# Fitting a nanobody to a helix and strand surface of an acetyltransferase

The site on the bacterial [ribosomal protein bS18]-alanine N-acetyltransferase posed a problem of mixed chemistry. Nonpolar side chains from a helix and nearby strands lay among lysines, an arginine and an aspartate, so a binder had to cover greasy surface without stranding polar groups away from water.

Target sequence: MNIRASEETDLARILQIENSVFQNSAWTRAMISDELTLNVDRKTWVIDSNKELVGYCMLRYGPNEVHLVNMAVDPSLQKMGIGKKLLIHFLDNIPKYSSAYLEVKRGNFPAIKLYLNAGFKDISIREGYYPDGEDAIVMCLNK

Starting nanobody: QVQLQESGGGLVQAGGSLRLSCAASGNTDIFGGMGWYRQAPGKEREFVAAILRLGLEFYADSVKGRFTISRDNAKNTVYLQMNSLKPEDTAVYYCASISGEYWGQGTQVTVSS

This is the structural model for those sequences.
């Protein structure tokens, strides 16, 4: 498996995974395309397996902080540690003394456990954050 | 360093209750969440319950409605109240950080029919 920076030509494959993982909550083609456009305030890491993109994480940067705004792994390849590999790579590639932030559904313990294992801690709850009314747990890691 | 010490295990008849305790010592501010796991003979260790820093609780489906995790921050202690125990709950119960960095020694729970 190989982790690399995204390219704009990754759009179709990312969108396929996005729709498969998130369904009605998936980001639109326009949102994904915009996120993949070269910009100093954002970065997308992708992971390839057997020459096929199988996962991604999307980051946005602010002063001394980074937000993990989207992350997904091809459902056919889950439980192979791909999410963990992406997360470790992302954390290894953010500036020293940065804070990393994310939101995760309160009911998504597998994801919460993944983030806890990577060193994130739950710091607050945003009630009714998601369109379905589910709360978000805000998690933070300080480098 | 963090040290975890379980207590409260023992032999109980089916339908009975036990309360496990896990006392934590050292720098407890580094806990990202605390939990209970169990391992029956010849089986893999499995998740039972967890409580996070903000008090969020998670349970395995097999124990929902019967087990309750709780925490006393003043005593740096996490509890597992186990009600309506079944022979299938027989295992060594481990307290652990959810990150997997710290584990207790385990306490035996045996549920007789």
């Amino acid at each position: 498996m190989n982790i690399r920076a995204s390219e704009e030509t990754d759009l179709a494959r990312i969108l396929q995974i996005e729709n498969s993982v998130f369904q009605n909550s998936a980001w639109t083609r326009a949102m994904i395309s915009d996120e993949l456009t070269l910009n100093v305030d954002r970065k997308t890491w992708v992971i390839d397996s057997n020459k096929e993109l199988v996962g991604y994480c999307m980051l946005r940067y602010g002063p001394n902080e980074v937000h993990l705004v989207n992350m997904a792994v091809d459902p056919s390849l889950q439980k192979m540690g791909i999410g963990k590999k992406l997360l470790i790579h992302f954390l290894d590639n953010i500036p020293k003394y940065s804070s990393a932030y994310l939101e995760v559904k309160r009911g998504n313990f597998p994801a919460i456990k993944l983030y806890l294992n990577a060193g994130f801690k739950d710091i607050s709850i945003r009630e009714g954050y998601y369109p379905d009314g589910e709360d978000a747990i805000v998690m933070c890691l300080n480098k | 360093q963090v040290q975890l010490q379980e207590s409260g295990g023992g032999l109980v008849q089916a339908g009975g209750s036990l309360r496990l305790s896990c006392a934590a010592s050292g720098n407890t501010d580094i806990f990202g969440g605390m939990g209970w796991y169990r391992q029956a003979p010849g089986k893999e260790r499995e998740f039972v319950a967890a409580i996070l820093r903000l008090g969020l609780e998670f349970y395995a489906d097999s124990v929902k409605g019967r087990f309750t995790i709780s925490r006393d921050n003043a005593k740096n202690t996490v509890y597992l109240q186990m009600n309506s125990l079944k022979p299938e709950d027989t295992a060594v119960y481990y307290c652990a950080s959810i990150s997997g960095e710290y584990w207790g020694q385990g306490t035996q729970v045996t549920v007789s029919s």

All structures here were predicted, and every verdict on binding came from scoring their interfaces, not from measurement. Numbering is sequential along each chain and follows no antibody scheme.

In the starting model, binder F47, A50 and F58 gathered around target F109, while binder L52 and I98 touched target L116. In CDR2, R53 and L54 made backbone hydrogen bonds to target D122. Each mutant was compared with the template, meaning the best design up to that point.

## F58Y

F58Y in CDR2 was predicted to boost binding. The ring stayed against target F109 and I112, and the added hydroxyl could explain the gain through its hydrogen bond to the backbone of target R106. Binder S99 also gained a backbone hydrogen bond to target N117. This mutant became the template.

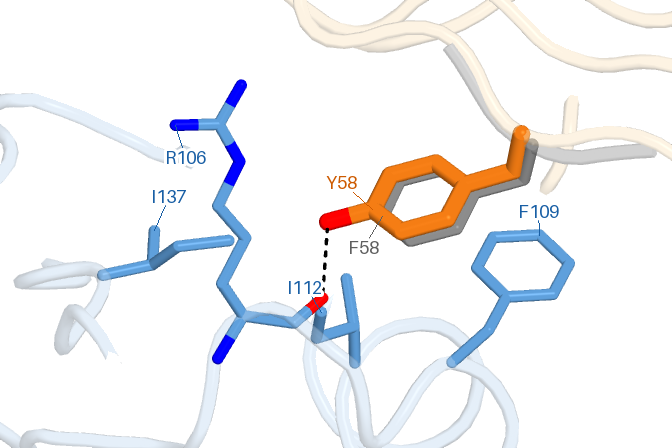
F58Y beside target R106, F109 and I112, with the old side chain in gray, the new one in orange and target residues in blue. In every panel, a dashed line is a polar contact in that particular model; the discussion ignores those that don't recur across predictions.

## R53L/L54F

The CDR2 pair R53L/L54F scored below the template and was dropped. Leucine removed a positive charge near target K121 but gave up a hydrogen bond to the backbone of target D122. F54 lost contact with target I125, and the bond from binder S99 to target N117 disappeared. Either substitution could have been responsible.

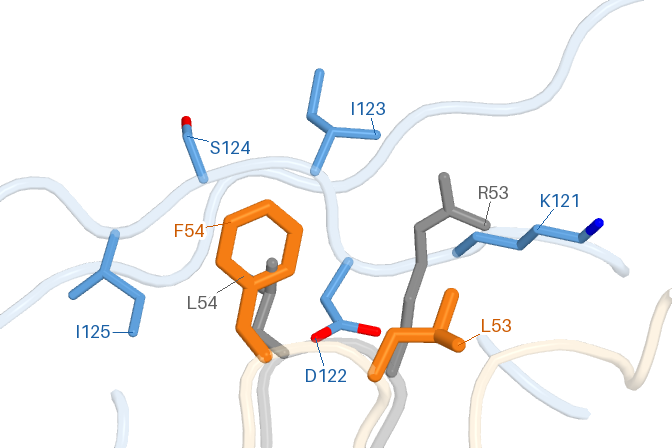
R53L/L54F along target residues K121 to I125.

## G33N/L54V

G33N/L54V brought a predicted gain, and both substitutions were kept. In CDR1, where glycine had made no stable contact, asparagine reached target L116 and hydrogen-bonded to D122. The smaller V54 preserved leucine's contacts along the target strand, while binder L52 shifted from target D122 toward I112. The new polar bond was a plausible cause, though neither change was tested alone.

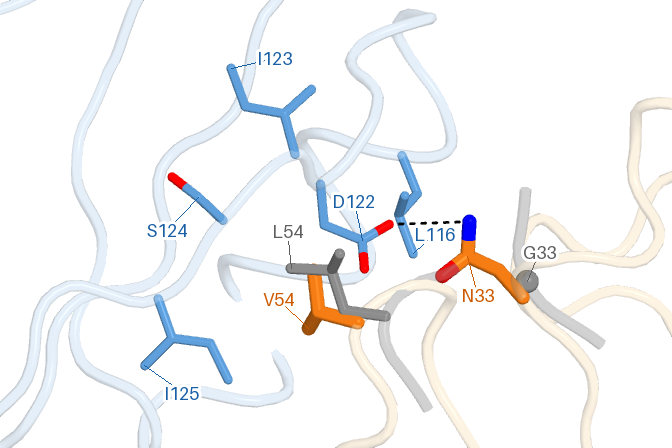
G33N/L54V with target L116 and D122 to I125.

## L56V

The calculation favored L56V in CDR2, which entered the template. Both side chains touched target R106, I125 and I137, so the contacts did not explain the improvement.

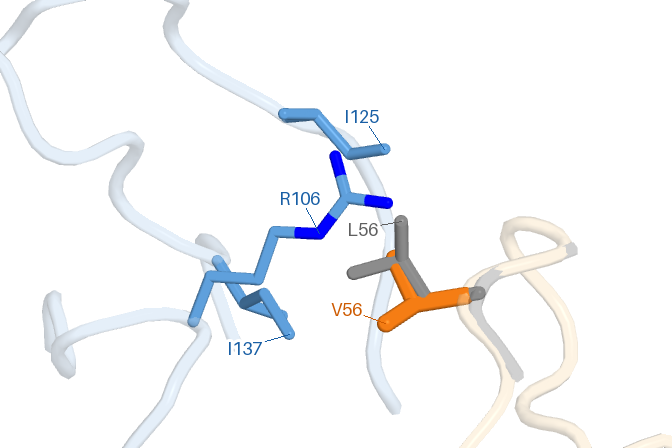
L56V among target R106, I125 and I137.

## I98V

I98V in CDR3 was predicted to be harmless but no help, and isoleucine stayed. Valine still met F109, K113 and L116 on the target helix, suggesting that the extra carbon contributed little.

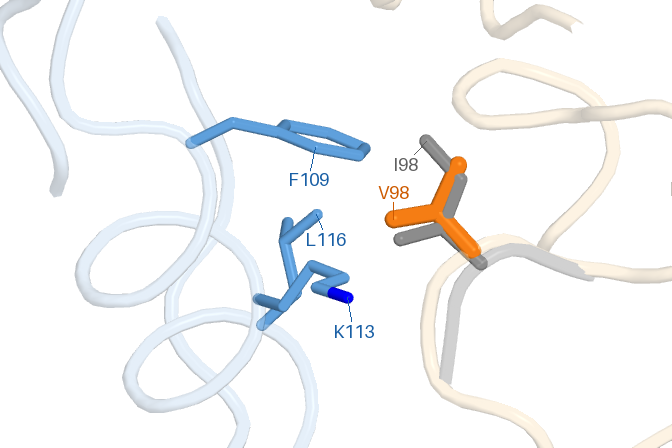
I98V facing target F109, K113 and L116.

## I98V/E101K

I98V/E101K scored about level with the template and was not adopted. Valine again kept the helix contacts. Neither glutamate nor lysine at CDR3 position 101 engaged the target consistently, which probably explained why the charge reversal was tolerated.

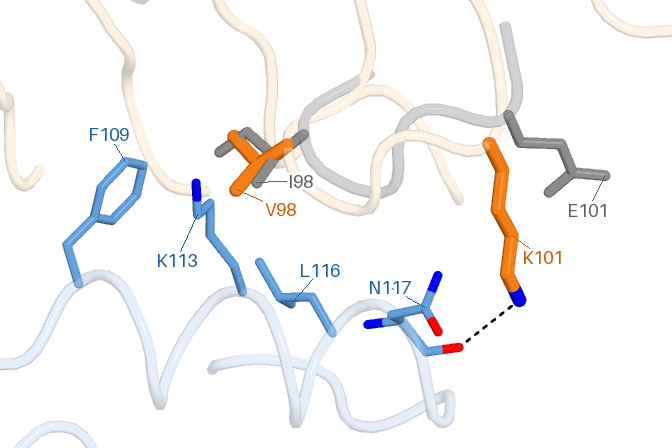
I98V/E101K with target F109, K113, L116 and N117.

## N33F/V54M

A large predicted loss followed N33F/V54M, and the template stood. F33 touched target F109 and L116 but could not replace asparagine's hydrogen bond to D122, and M54 lost target S124 and I125. Binder I98 also left target F109. A new salt bridge from binder D29 to target K121 was apparently too little to compensate.

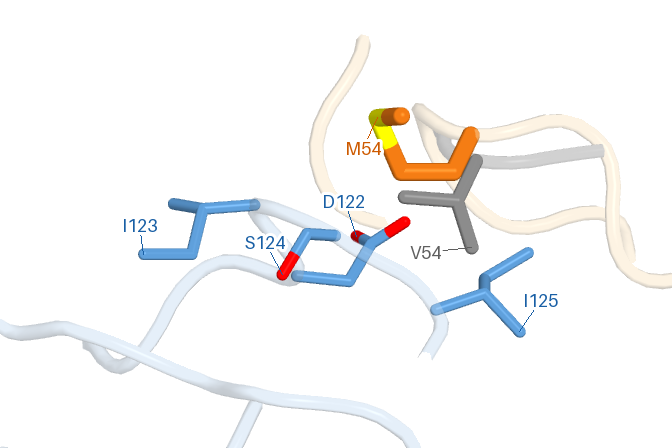
V54M beside target D122, I123, S124 and I125.

## L52V/I98R

L52V/I98R was strongly disfavored by the calculation and discarded. In the template, L52 had rested on target I112, and I98 on target F109, K113 and L116. The mutant could not be placed reliably, so its contacts were unknown. Shortening one nonpolar side chain and putting a positive charge near target K113 may both have hurt.

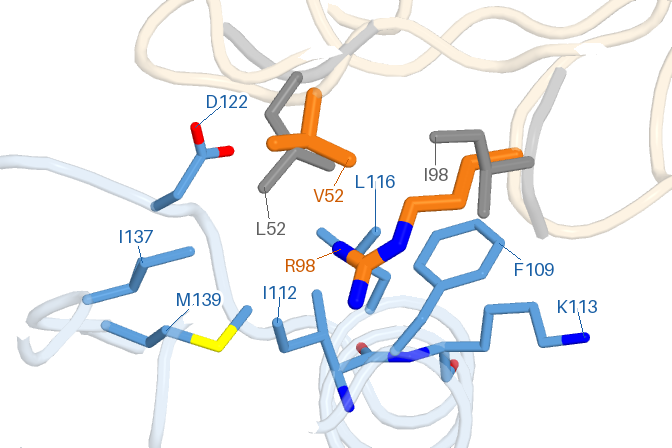
L52V/I98R laid onto the earlier design's pose, near target F109, I112, K113 and L116.

## V54T/I98E

V54T/I98E scored far below the template, which was retained. Threonine kept valine's strand contacts and added a hydrogen bond to target D122. Glutamate, however, lost the hold that I98 had on the helix, and binder L52 moved from target I112 to D122. This pointed to the charge at position 98, without isolating it.

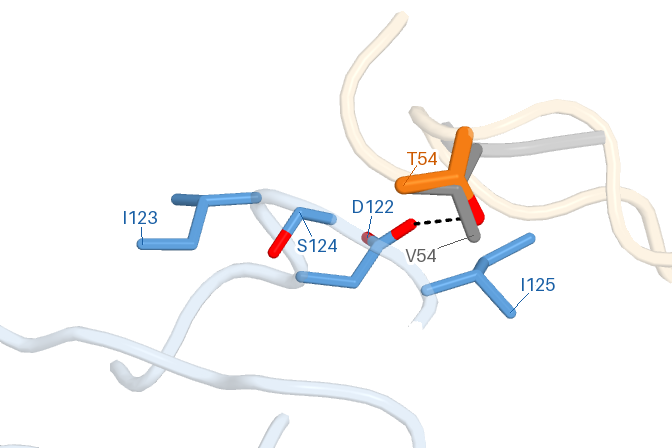
V54T along target residues D122 to I125.

## E57T/S99T

E57T/S99T was predicted to be helpful and became the template. In CDR3, position 99 traded a backbone hydrogen bond to target N117 for packing against L116 and N117, plausibly through threonine's extra methyl group. CDR2 position 57 had no lasting contact before or after, although removing its charge might also have mattered.

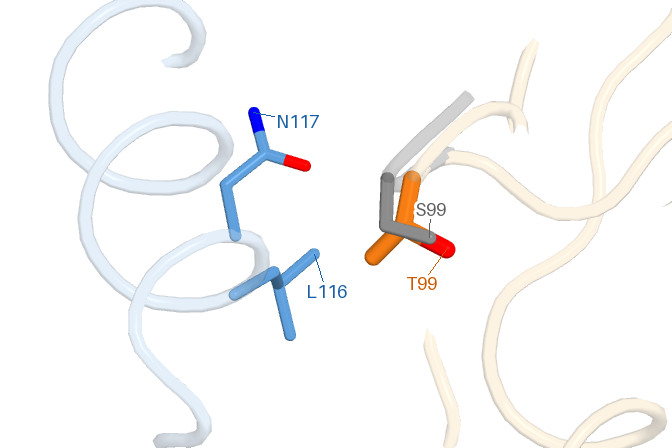
S99T next to target L116 and N117.

## L52N/R53K

L52N/R53K was predicted to diminish binding sharply and was set aside. L52 had supplied a nonpolar contact with target I112, and R53 a backbone hydrogen bond to D122. No trustworthy arrangement emerged for the mutant. Since lysine conserved the charge, the polar asparagine seemed the likelier cause.

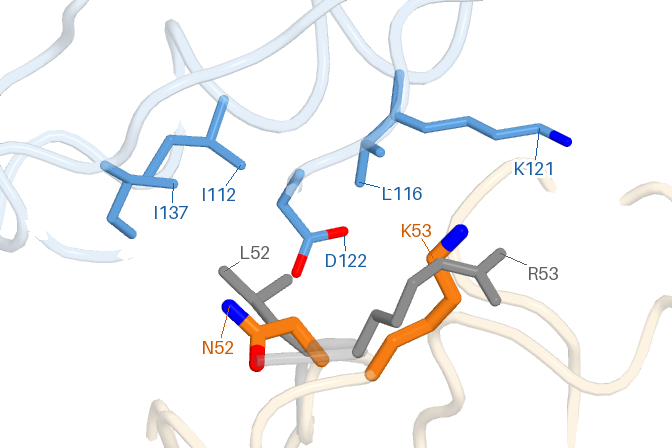
L52N/R53K superimposed on the earlier design's pose, with target I112, L116, K121 and D122.

## R53L

R53L alone left predicted binding essentially unchanged, and arginine was kept. The backbone hydrogen bond to target D122 survived, and binder L53 and L52 both gained packing against that residue. The result cast suspicion on L54F in the earlier pair, although the template had since changed.

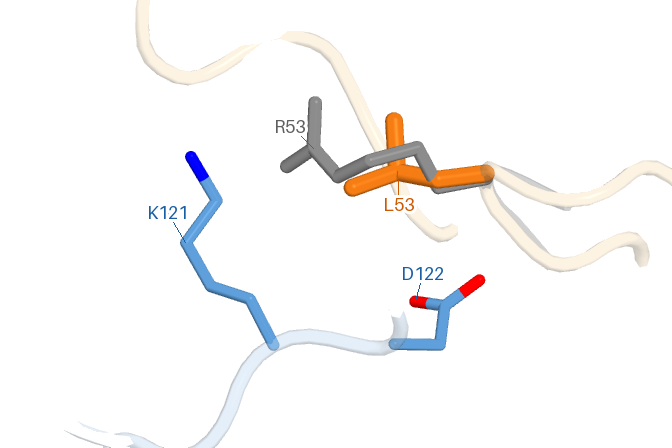
R53L beside target K121 and D122.

## Y58F/I98V

The calculation rated Y58F/I98V about equal to the template, so neither substitution was taken up. Phenylalanine lost the hydrogen bond to the target R106 backbone but lay against R106, G107, F109 and I112, while V98 kept the helix contacts. Broader packing may have offset the missing hydroxyl in this background.

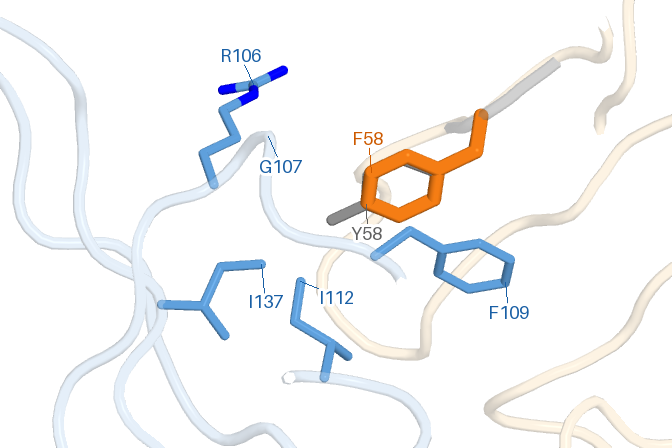
Y58F among target R106, G107, F109 and I112.

## Y58M

Y58M gave a large predicted loss and was rejected. Methionine touched target F109 and I112 but made no hydrogen bond to R106. Because phenylalanine had been tolerated without that bond, loss of the flat, rigid ring was the more likely explanation.

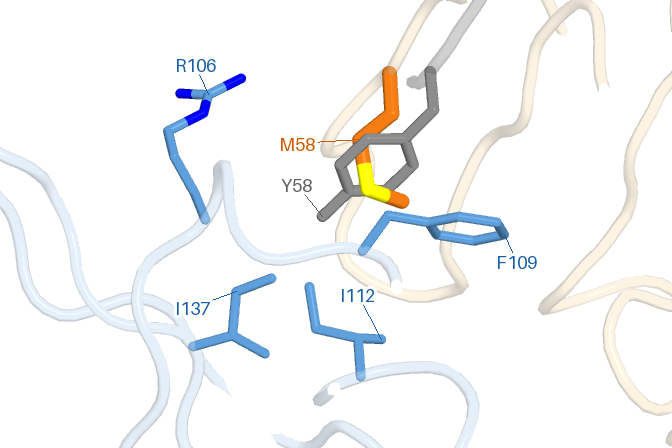
Y58M with target R106, F109 and I112.

## Y58R

Y58R scored far below the template, and tyrosine remained. Arginine still touched target F109 and bonded to the backbone of G107 in place of R106. Elsewhere, binder F47 lost target F109 and binder I98 lost target K113. A flexible, charged side chain appeared to be a poor substitute for the ring, even with a hydrogen bond.

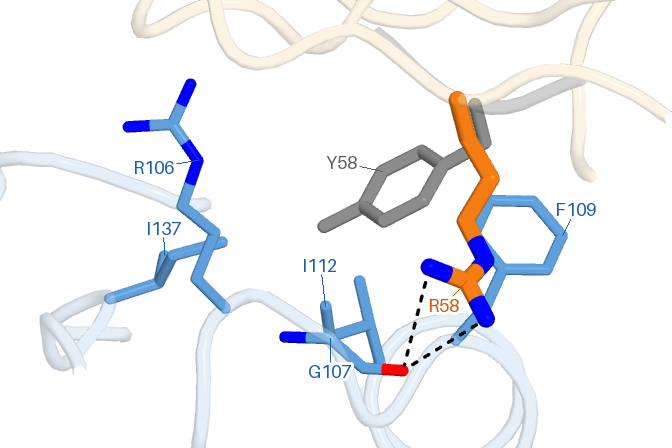
Y58R near target R106, G107 and F109.

## L52I/V56R

The calculation heavily disfavored L52I/V56R, and it was not carried forward. R56 brought its positive charge close to target R106 and lost contact with I137. I52 met target D122 and I137 instead of I112. Charge repulsion and altered packing were both plausible causes.

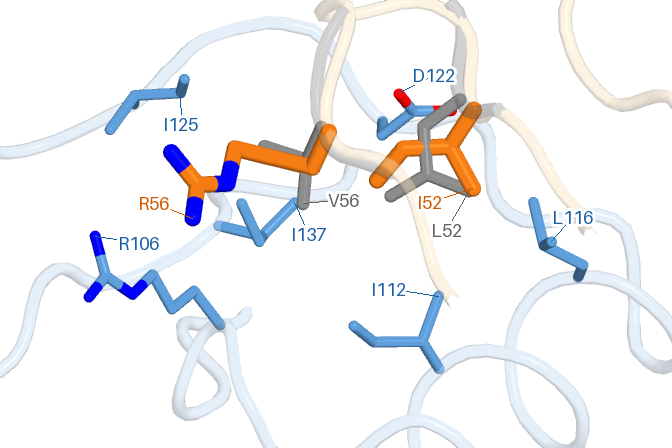
L52I/V56R with target R106, I112, D122, I125 and I137.

## L52H/V54L

L52H/V54L was predicted to be very harmful, leaving the template unchanged. L52 had touched target I112 and V54 had followed the target strand, but the mutant's placement was too uncertain for a comparison. Earlier designs had accommodated L54, so the more polar histidine was the stronger suspect.

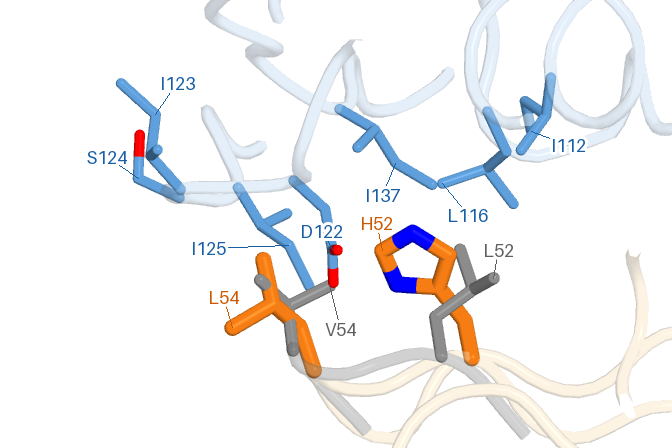
L52H/V54L overlaid on the earlier design's pose, with target I112, L116 and D122 to I125.

## The combined design: G33N/L54V/L56V/E57T/F58Y/S99T

The best design was the template established by E57T/S99T. It scored far above the starting nanobody, and its interface was predicted with confidence.

Final sequence: QVQLQESGGGLVQAGGSLRLSCAASGNTDIFGNMGWYRQAPGKEREFVAAILRVGVTYYADSVKGRFTISRDNAKNTVYLQMNSLKPEDTAVYYCASITGEYWGQGTQVTVSS

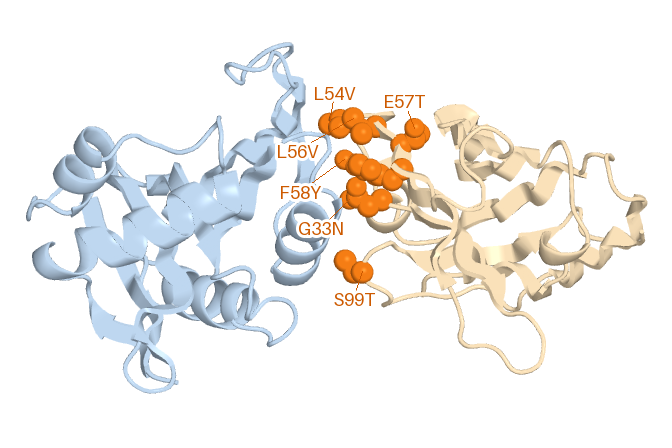
The whole final complex, with the target in pale blue, the binder in pale orange and side chains that differ from the start as orange spheres.

## What the predictions favored

Against the target helix, the predictions favored nonpolar cover. Binder F47, A50 and an aromatic ring at position 58 surrounded target F109, with tyrosine preferred early and phenylalanine comparable later. Isoleucine or valine suited binder position 98, and T99, introduced as part of a pair, lay against target L116 and N117. Leucine was the safest choice at binder position 52: every replacement came with a large predicted loss, though always alongside another substitution.

Along the strand, the favored designs met target D122 with hydrogen bonds from binder N33 and from the backbone at positions 53 and 54, while binder D29 paired with target K121. Compact valines suited binder positions 54 and 56, with only the latter tested alone. Positions 53 and 101 tolerated the changes in charge examined on later templates.

The clearest thing to avoid was a nonaromatic residue at binder position 58. Paired substitutions also argued against either charge at 98, a positive charge at 56 beside target R106, polar residues at 52, and bulkier side chains at 33 and 54.